Nanobody substitutions against a CheY-like chemotaxis protein

The target is a CheY-like chemotaxis protein: MKKFKDLECILLVDDDAPTNFIHTKMIQKSGVDVAIKAVTSAQEALDYITHTGAYEHTPDKMMQPGIIFLDINMPGLSGWDFIEEYRKLDSRFKIHVIIIMLTTSLNPADEAHAKSIAEIACFLHKPLKPETVVELSQRFFEEL

The starting nanobody, numbered sequentially along its chain, is: EVQLVESGGGLVQAGGSLRLSCVASGITSPLEWIAWYRQPPGNERDWVATILGEDTFYADSVKGRFTVSRDNAKNTLYLQMNSLEPEDTATYYCWDDGRKIWGQGTLVTVSS

The predicted pose of the binder on its target:
Amino acid sequence: MKKFKDLECILLVDDDAPTNFIHTKMIQKSGVDVAIKAVTSAQEALDYITHTGAYEHTPDKMMQPGIIFLDINMPGLSGWDFIEEYRKLDSRFKIHVIIIMLTTSLNPADEAHAKSIAEIACFLHKPLKPETVVELSQRFFEEL
Amino acid sequence: EVQLVESGGGLVQAGGSLRLSCVASGITSPLEWIAWYRQPPGNERDWVATILGEDTFYADSVKGRFTVSRDNAKNTLYLQMNSLEPEDTATYYCWDDGRKIWGQGTLVTVSS
Repeated sequence: MKKFKDLECILLVDDDAPTNFIHTKMIQKSGVDVAIKAVTSAQEALDYITHTGAYEHTPDKMMQPGIIFLDINMPGLSGWDFIEEYRKLDSRFKIHVIIIMLTTSLNPADEAHAKSIAEIACFLHKPLKPETVVELSQRFFEEL
Repeated sequence: EVQLVESGGGLVQAGGSLRLSCVASGITSPLEWIAWYRQPPGNERDWVATILGEDTFYADSVKGRFTVSRDNAKNTLYLQMNSLEPEDTATYYCWDDGRKIWGQGTLVTVSS
């Protein structure tokens, strides 16, 4: 297992539970030593990050995400809506956090839009592969 | 033009087995990210199983009873369904995630 400084948790945000399950397995297969949390809505993701709602009482399950893999097209709050709400969060929730847009979108405007947003480190297409997890960890974090 | 055609559906008694096939035509490269979904009568499509490269994944409801496999020489995805239950009654579809195409479906009916 490879361990990276300040990368304790990866948060998967995708309304499609099978995709979350498969991506969890891909992260596990990468050999990166990290906790994995999957949520199915932008609101659930915000609640997890801020320790509110369903996550108010479960500190043992709440690690600050180092990487957030964020889907664009979700019902209710979209991935873009998540970014708007994320900007409003207190800086204490955003320390050492890298947001990766991870989507099936073939719309070039989505990629261009993501590139214009300072909070988004990368725009990637699904599926998330084990080697990509290692590459992102090495790119943005220090291997211990 | 790439097309997926499912076959092998039918009527089977509870406890029985069926093997479904999904044949891809018009492809020039292997099926890399391909899955089985099912749509029970009056309900939404539910994920069943996925092959992604060398890895296989299963929904909890079918794990241990269903096996997904692939024959790249025939461009065919298989779903071996054992220990069938009435709750497995559905139209079964294959989905090529890499090419974003659905098959037309094959009906499986499991009677008590």

Every structure and every effect on binding here is computed from a model of the interface, not measured.

Round 1. We begin with L52I in the nanobody's CDR2, where Leu52 rests against target Met26 and Pro127. With this substitution, the starting design is predicted to be outperformed as a binder. Ile52 keeps both partners, and binder Lys100 gains a hydrogen bond to target Thr104. Branching nearer the backbone may suit this nonpolar patch. This design becomes our incumbent, the best so far.

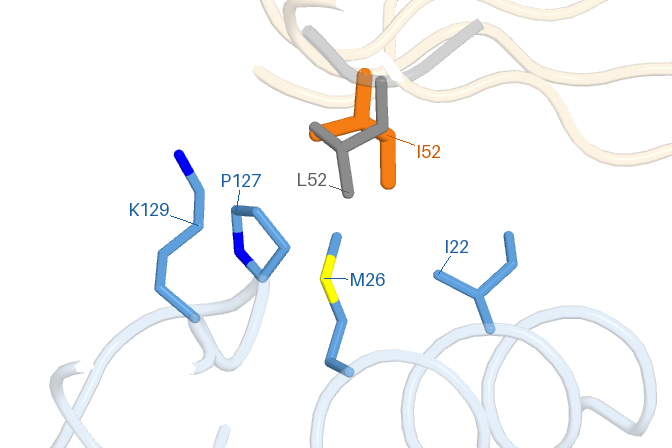
L52I beside target Met26 and Pro127, with the old side chain gray, the new one orange and target residues blue. In every panel, a dashed line is a polar contact in that particular model; the description keeps to bonds found in a majority of the models.

Round 2. Next comes T50N+D97S. Thr50 in CDR2 lies against target Ile22, while Asp97 in CDR3 grazes target Thr104. The predicted consequence is that binding worsens sharply. The model cannot place the nanobody with confidence. A polar amide may be a poor neighbor for isoleucine, though either substitution could be responsible. The incumbent stays.

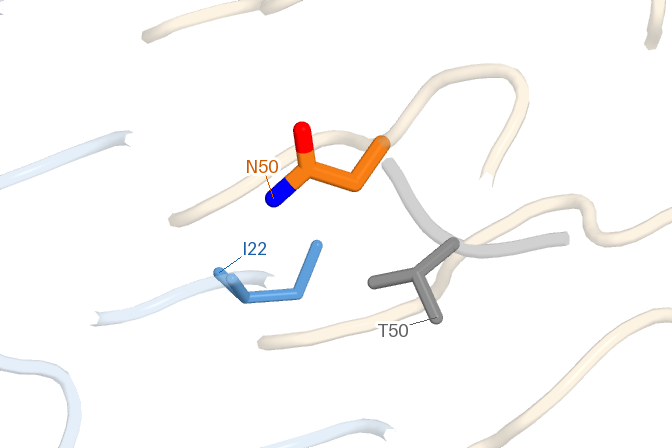
T50N beside target Ile22.

Round 3. Now consider F57H+G98V. Phe57 in CDR2 covers target Ile22, Lys25 and Met26, and Gly98 in CDR3 just brushes target Leu106. Our model suggests that the pair severely hinders recognition of the target. No reliable pose emerges, and we keep neither. Histidine's more polar ring may suit that helix face badly, but valine's share is unknown.

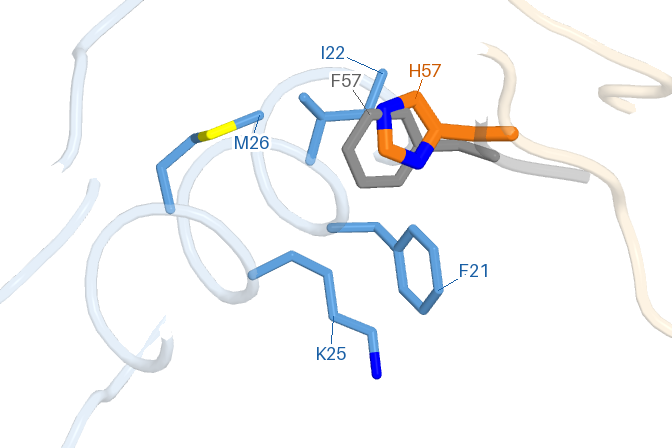
F57H with target Phe21, Ile22, Lys25 and Met26.

Round 4. In E54G+K100G, CDR2's Glu54 has no lasting partner, while CDR3's Lys100 touches and hydrogen-bonds to target Thr104. If these go ahead, the incumbent is expected to be much the better binder, so it stays. The variant's placement is uncertain. Two new glycines could loosen the loops, a cost separate from any lost contact.

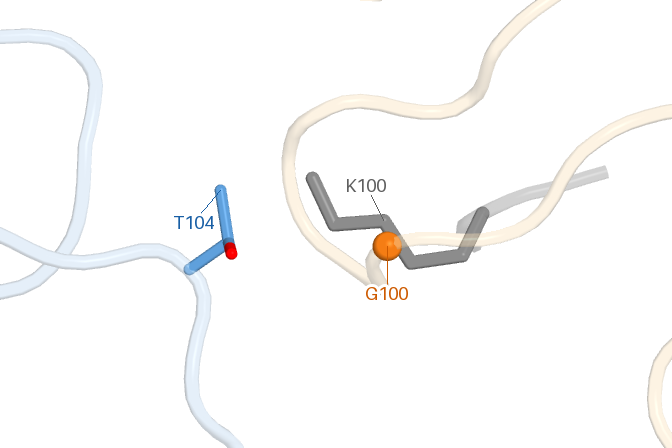
K100G beside target Thr104.

Round 5. With D97E+K100T, we change both CDR3 residues near target Thr104: Asp97, which skims it, and Lys100, which hydrogen-bonds to it. Here, predicted binding improves greatly. Glu97 still only skims Thr104, and Thr100 has no stable partner, so the contacts do not explain the gain. Evidently the lysine's hydrogen bond is dispensable. Both substitutions enter the incumbent.

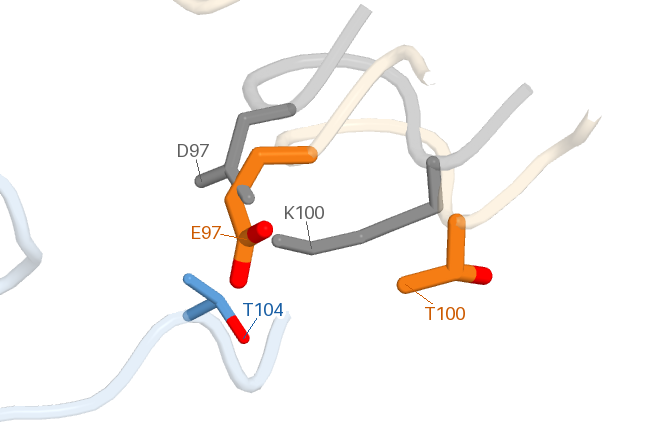
D97E+K100T near target Thr104.

Round 6. Back in CDR2, we have I52V+E54D. In the incumbent, Ile52 leans on target Pro127, and Glu54 makes no persistent contact. The model suggests that these substitutions hinder recognition. Val52 touches both Met26 and Pro127 of the target, and Asp54 remains unengaged, so no lost contact accounts for this. Valine may fill the space less well, but the pair is tested together and dropped together.

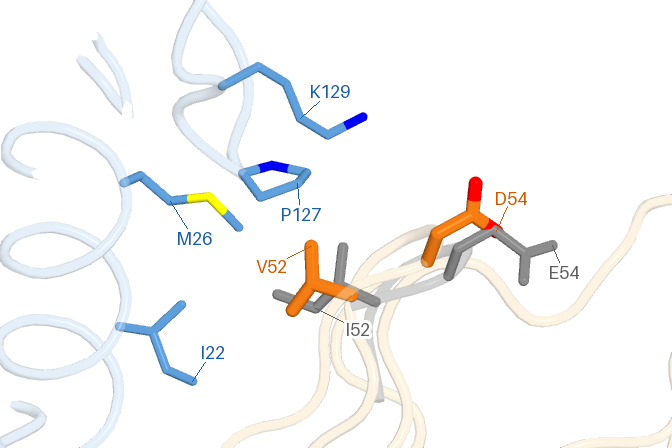
I52V+E54D with target Ile22, Met26, Pro127 and Lys129.

Round 7. Take D55W+F57Y, both in CDR2. Asp55 forms a salt bridge with target Lys29, and Phe57 sits on target Ile22, Lys25 and Met26. With these in place, the incumbent is predicted to remain the better binder by far. The model finds no trustworthy pose. Removing the charge or adding the hydroxyl could each be costly, and we carry neither forward.

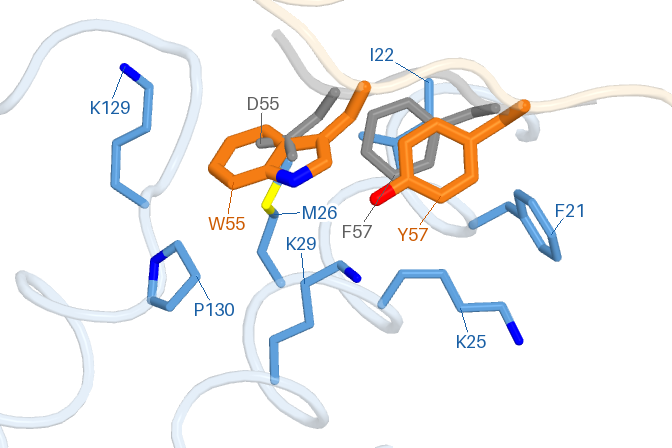
D55W+F57Y with target Ile22, Lys25, Met26 and Lys29.

Round 8. Here is F57Y alone, adding one hydroxyl to the ring that covers target Ile22, Lys25 and Met26. The computed consequence is a steep fall in binding. Again the pose is unresolved, so Phe57 stays. The site probably lacks room or a hydrogen-bonding partner for the hydroxyl. This substitution is enough to explain round 7, leaving the effect of Trp55 open.

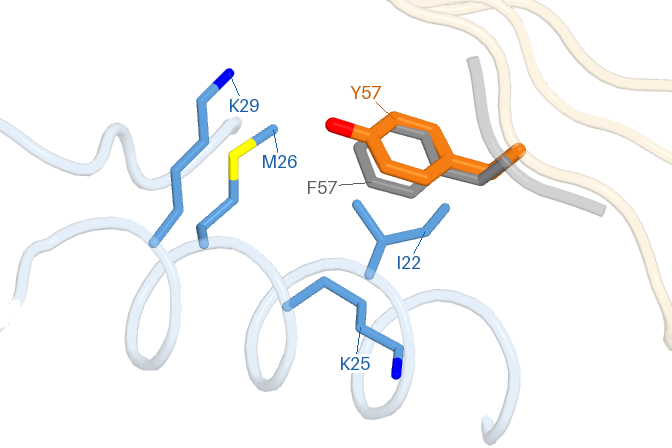
F57Y with target Ile22, Lys25, Met26 and Lys29.

Round 9. We turn to T50I+D55S, replacing the threonine against target Ile22 and the aspartate paired with target Lys29. Our model suggests that recognition suffers badly. It gives no dependable arrangement of the two proteins. Serine cannot form the salt bridge, and isoleucine might crowd its neighbors, but we cannot separate these effects. The incumbent holds.

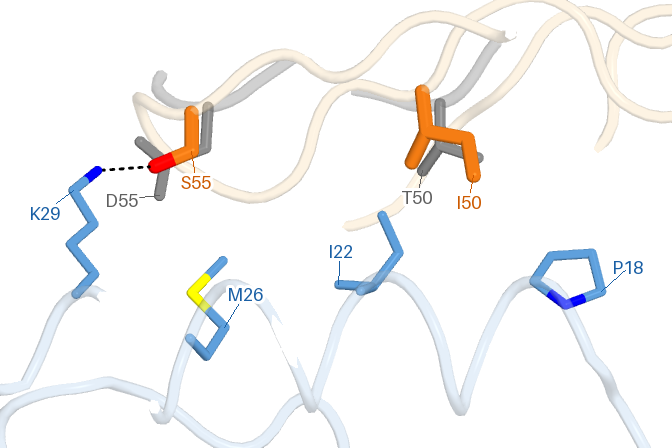
T50I+D55S with target Ile22, Met26 and Lys29.

Round 10. In W33D+F57M, CDR1's Trp33 lies against target Lys126 and Pro127, while Phe57 covers target Ile22, Lys25 and Met26. If both change, the incumbent is predicted to bind far better than the variant. No convincing complex forms in the model, and the pair is discarded. Giving up two broad aromatic surfaces at once probably removes too much packing.

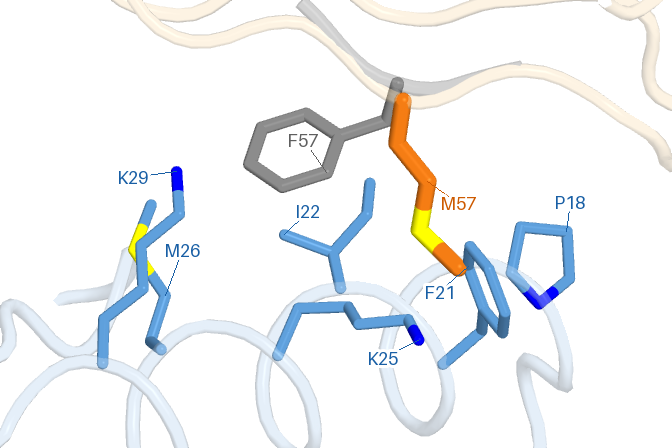
F57M, laid onto the earlier design's pose, with target Ile22, Lys25 and Met26.

Round 11. Now D55T, on its own, replaces the aspartate that pairs with target Lys29. The modelled consequence is much weaker binding. Thr55 finds no consistent partner on the target. The likely reason is that it surrenders the salt bridge and supplies nothing in return. We keep Asp55.

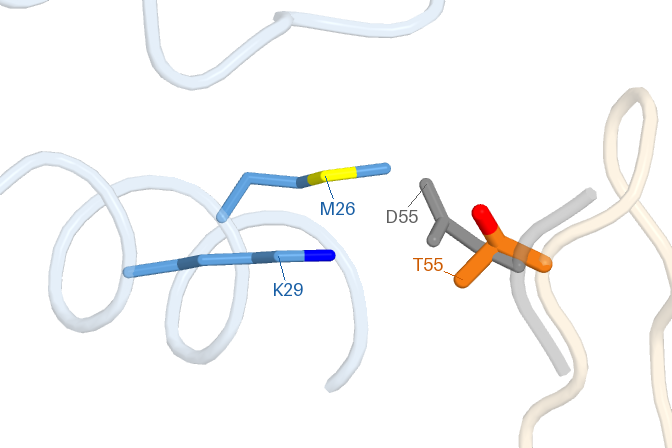
D55T near target Met26 and Lys29.

Round 12. Next is D55Q+E97T. Asp55 holds the salt bridge to target Lys29, and Glu97 lightly touches target Thr104. The model suggests that this combination strongly hinders recognition. The pose becomes uncertain, and the incumbent stands. An uncompensated loss of the salt bridge would fit round 11, although the change at 97 may also contribute.

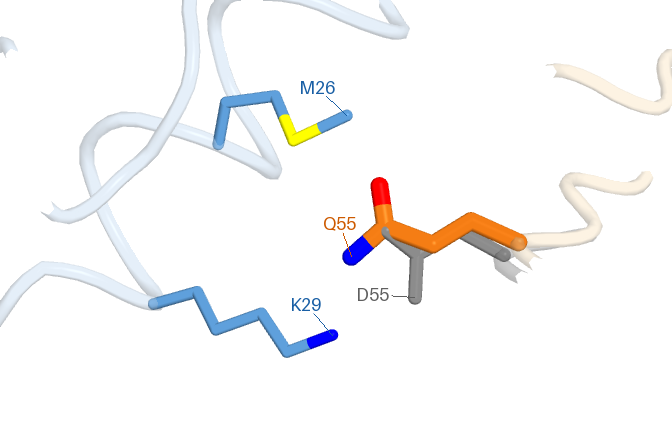
D55Q near target Met26 and Lys29.

Round 13. Consider E32D+I52L. Glu32 in CDR1 forms a salt bridge with target Lys129, and Ile52 rests on target Pro127. Should these go ahead, the incumbent is expected to be the better binder. Asp32 scarcely reaches Lys129, presumably because it is one carbon shorter, while Leu52 retains Pro127. Round 1 already favors isoleucine over leucine, so both substitutions may cost something. Neither is kept.

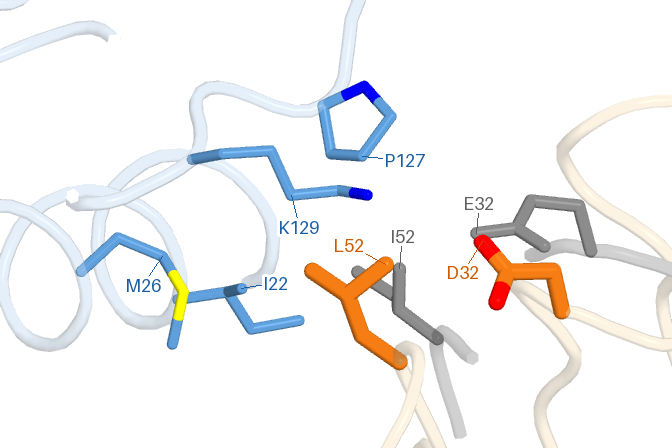
E32D+I52L with target Met26, Pro127 and Lys129.

Round 14. With Y58G+E97Q, we alter two peripheral residues: Tyr58 in CDR2 grazes target Phe21, and Glu97 grazes target Thr104. The prediction is that binding worsens greatly. Gly58 and Gln97 keep those same faint contacts, which therefore offer no explanation. Tyr58 might support the nanobody's own structure, or the charge at 97 might matter. The incumbent is unchanged.

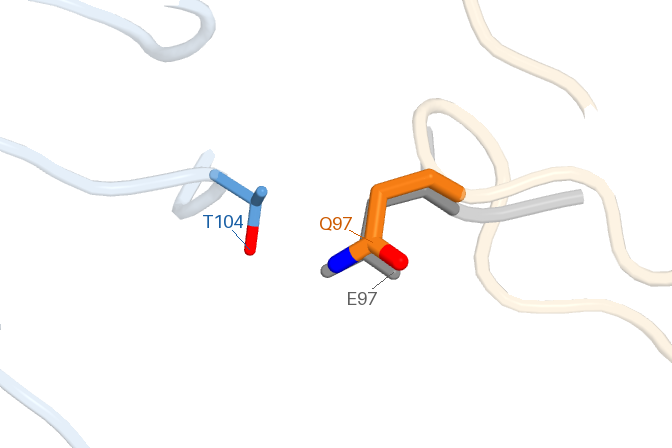
E97Q near target Thr104.

Round 15. Now we have D55W+G98Y. Asp55 is paired with target Lys29, and Gly98 has only a glancing contact with target Leu106. Our model suggests that these substitutions enhance recognition. Trp55 gives up the salt bridge but spreads over target Met26, Lys129 and Pro130. Tyr98 presses against target Thr104 and Lys126 and hydrogen-bonds to the Lys126 backbone. Binder Ile52 also picks up target Ile22. The added packing plausibly repays the lost salt bridge, though neither aromatic can take sole credit. Both join the incumbent.

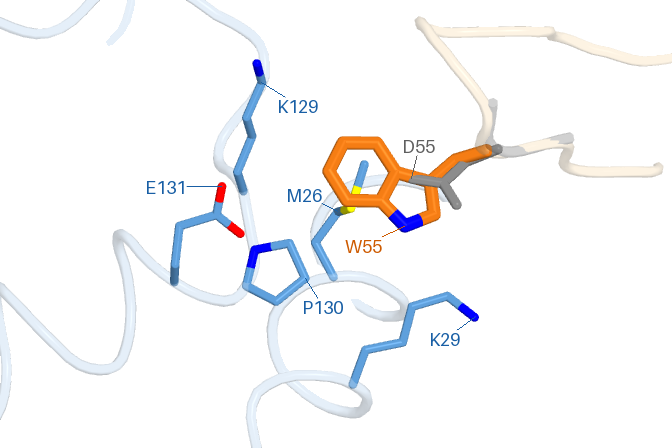
D55W with target Met26, Lys29, Lys129 and Pro130.

Round 16. In W33G+I52M, we replace Trp33, which covers target Lys126 and Pro127, and Ile52, which spans target Ile22 and Pro127. With this pair, the incumbent is predicted to be by far the better binder, and it stays. The variant cannot be positioned reliably. Glycine probably leaves a gap where the indole lay, while methionine's contribution remains unknown.

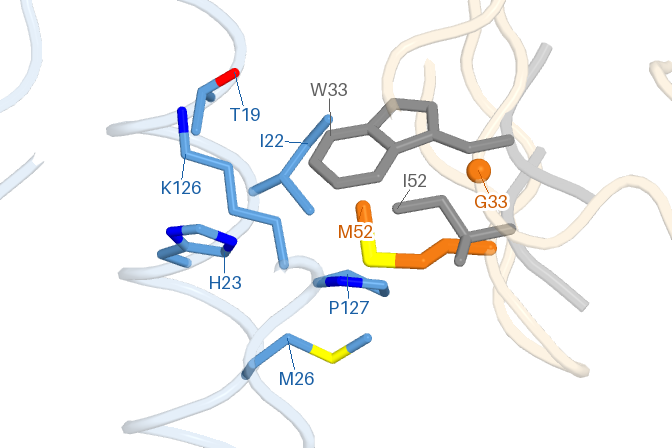
W33G+I52M with target Ile22, Lys126 and Pro127.

The best design overall comes from round 15 and carries L52I+D55W+D97E+G98Y+K100T. It has a confidently modelled interface and is predicted to bind far better than the start.

Its sequence is: EVQLVESGGGLVQAGGSLRLSCVASGITSPLEWIAWYRQPPGNERDWVATIIGEWTFYADSVKGRFTVSRDNAKNTLYLQMNSLEPEDTATYYCWDEYRTIWGQGTLVTVSS

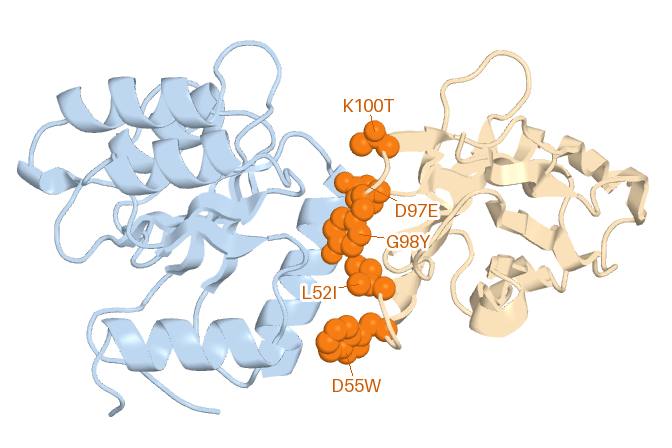
The final complex, with the target pale blue, the binder pale orange and side chains that differ from the start as orange spheres.

So what does this target want? The predictions favor nonpolar and aromatic coverage of two neighboring surfaces. On the target helix from Pro18 to Met26, binder Trp47 in the framework covers Pro18 and Phe21, though it is never varied. Compact Thr50 meets target Ile22, and Phe57 covers target Ile22, Lys25 and Met26. Position 57 appears especially strict, since even an added hydroxyl is heavily penalized.

On the target stretch from Lys126 to Pro130, the predictions favor large rings: binder Trp33 against Lys126 and Pro127, and Tyr98 against Lys126 and nearby Thr104, with a backbone hydrogen bond. Binder Ile52 and Trp55 link the two surfaces. Position 52 fares best as isoleucine. Position 55 seems to need either aspartate for the salt bridge or, as seen alongside Tyr98, tryptophan for packing.

The predictions also favor binder Glu97 with Thr100, for unclear reasons, even though Glu97 ends up near the like-charged target Asp16. They argue against neutral polar residues at 55 and any of the tested replacements for Phe57. Less firmly, because these changes come only in pairs, they discourage shrinking Trp33, shortening Glu32, enlarging Thr50 or introducing glycines into the binding loops.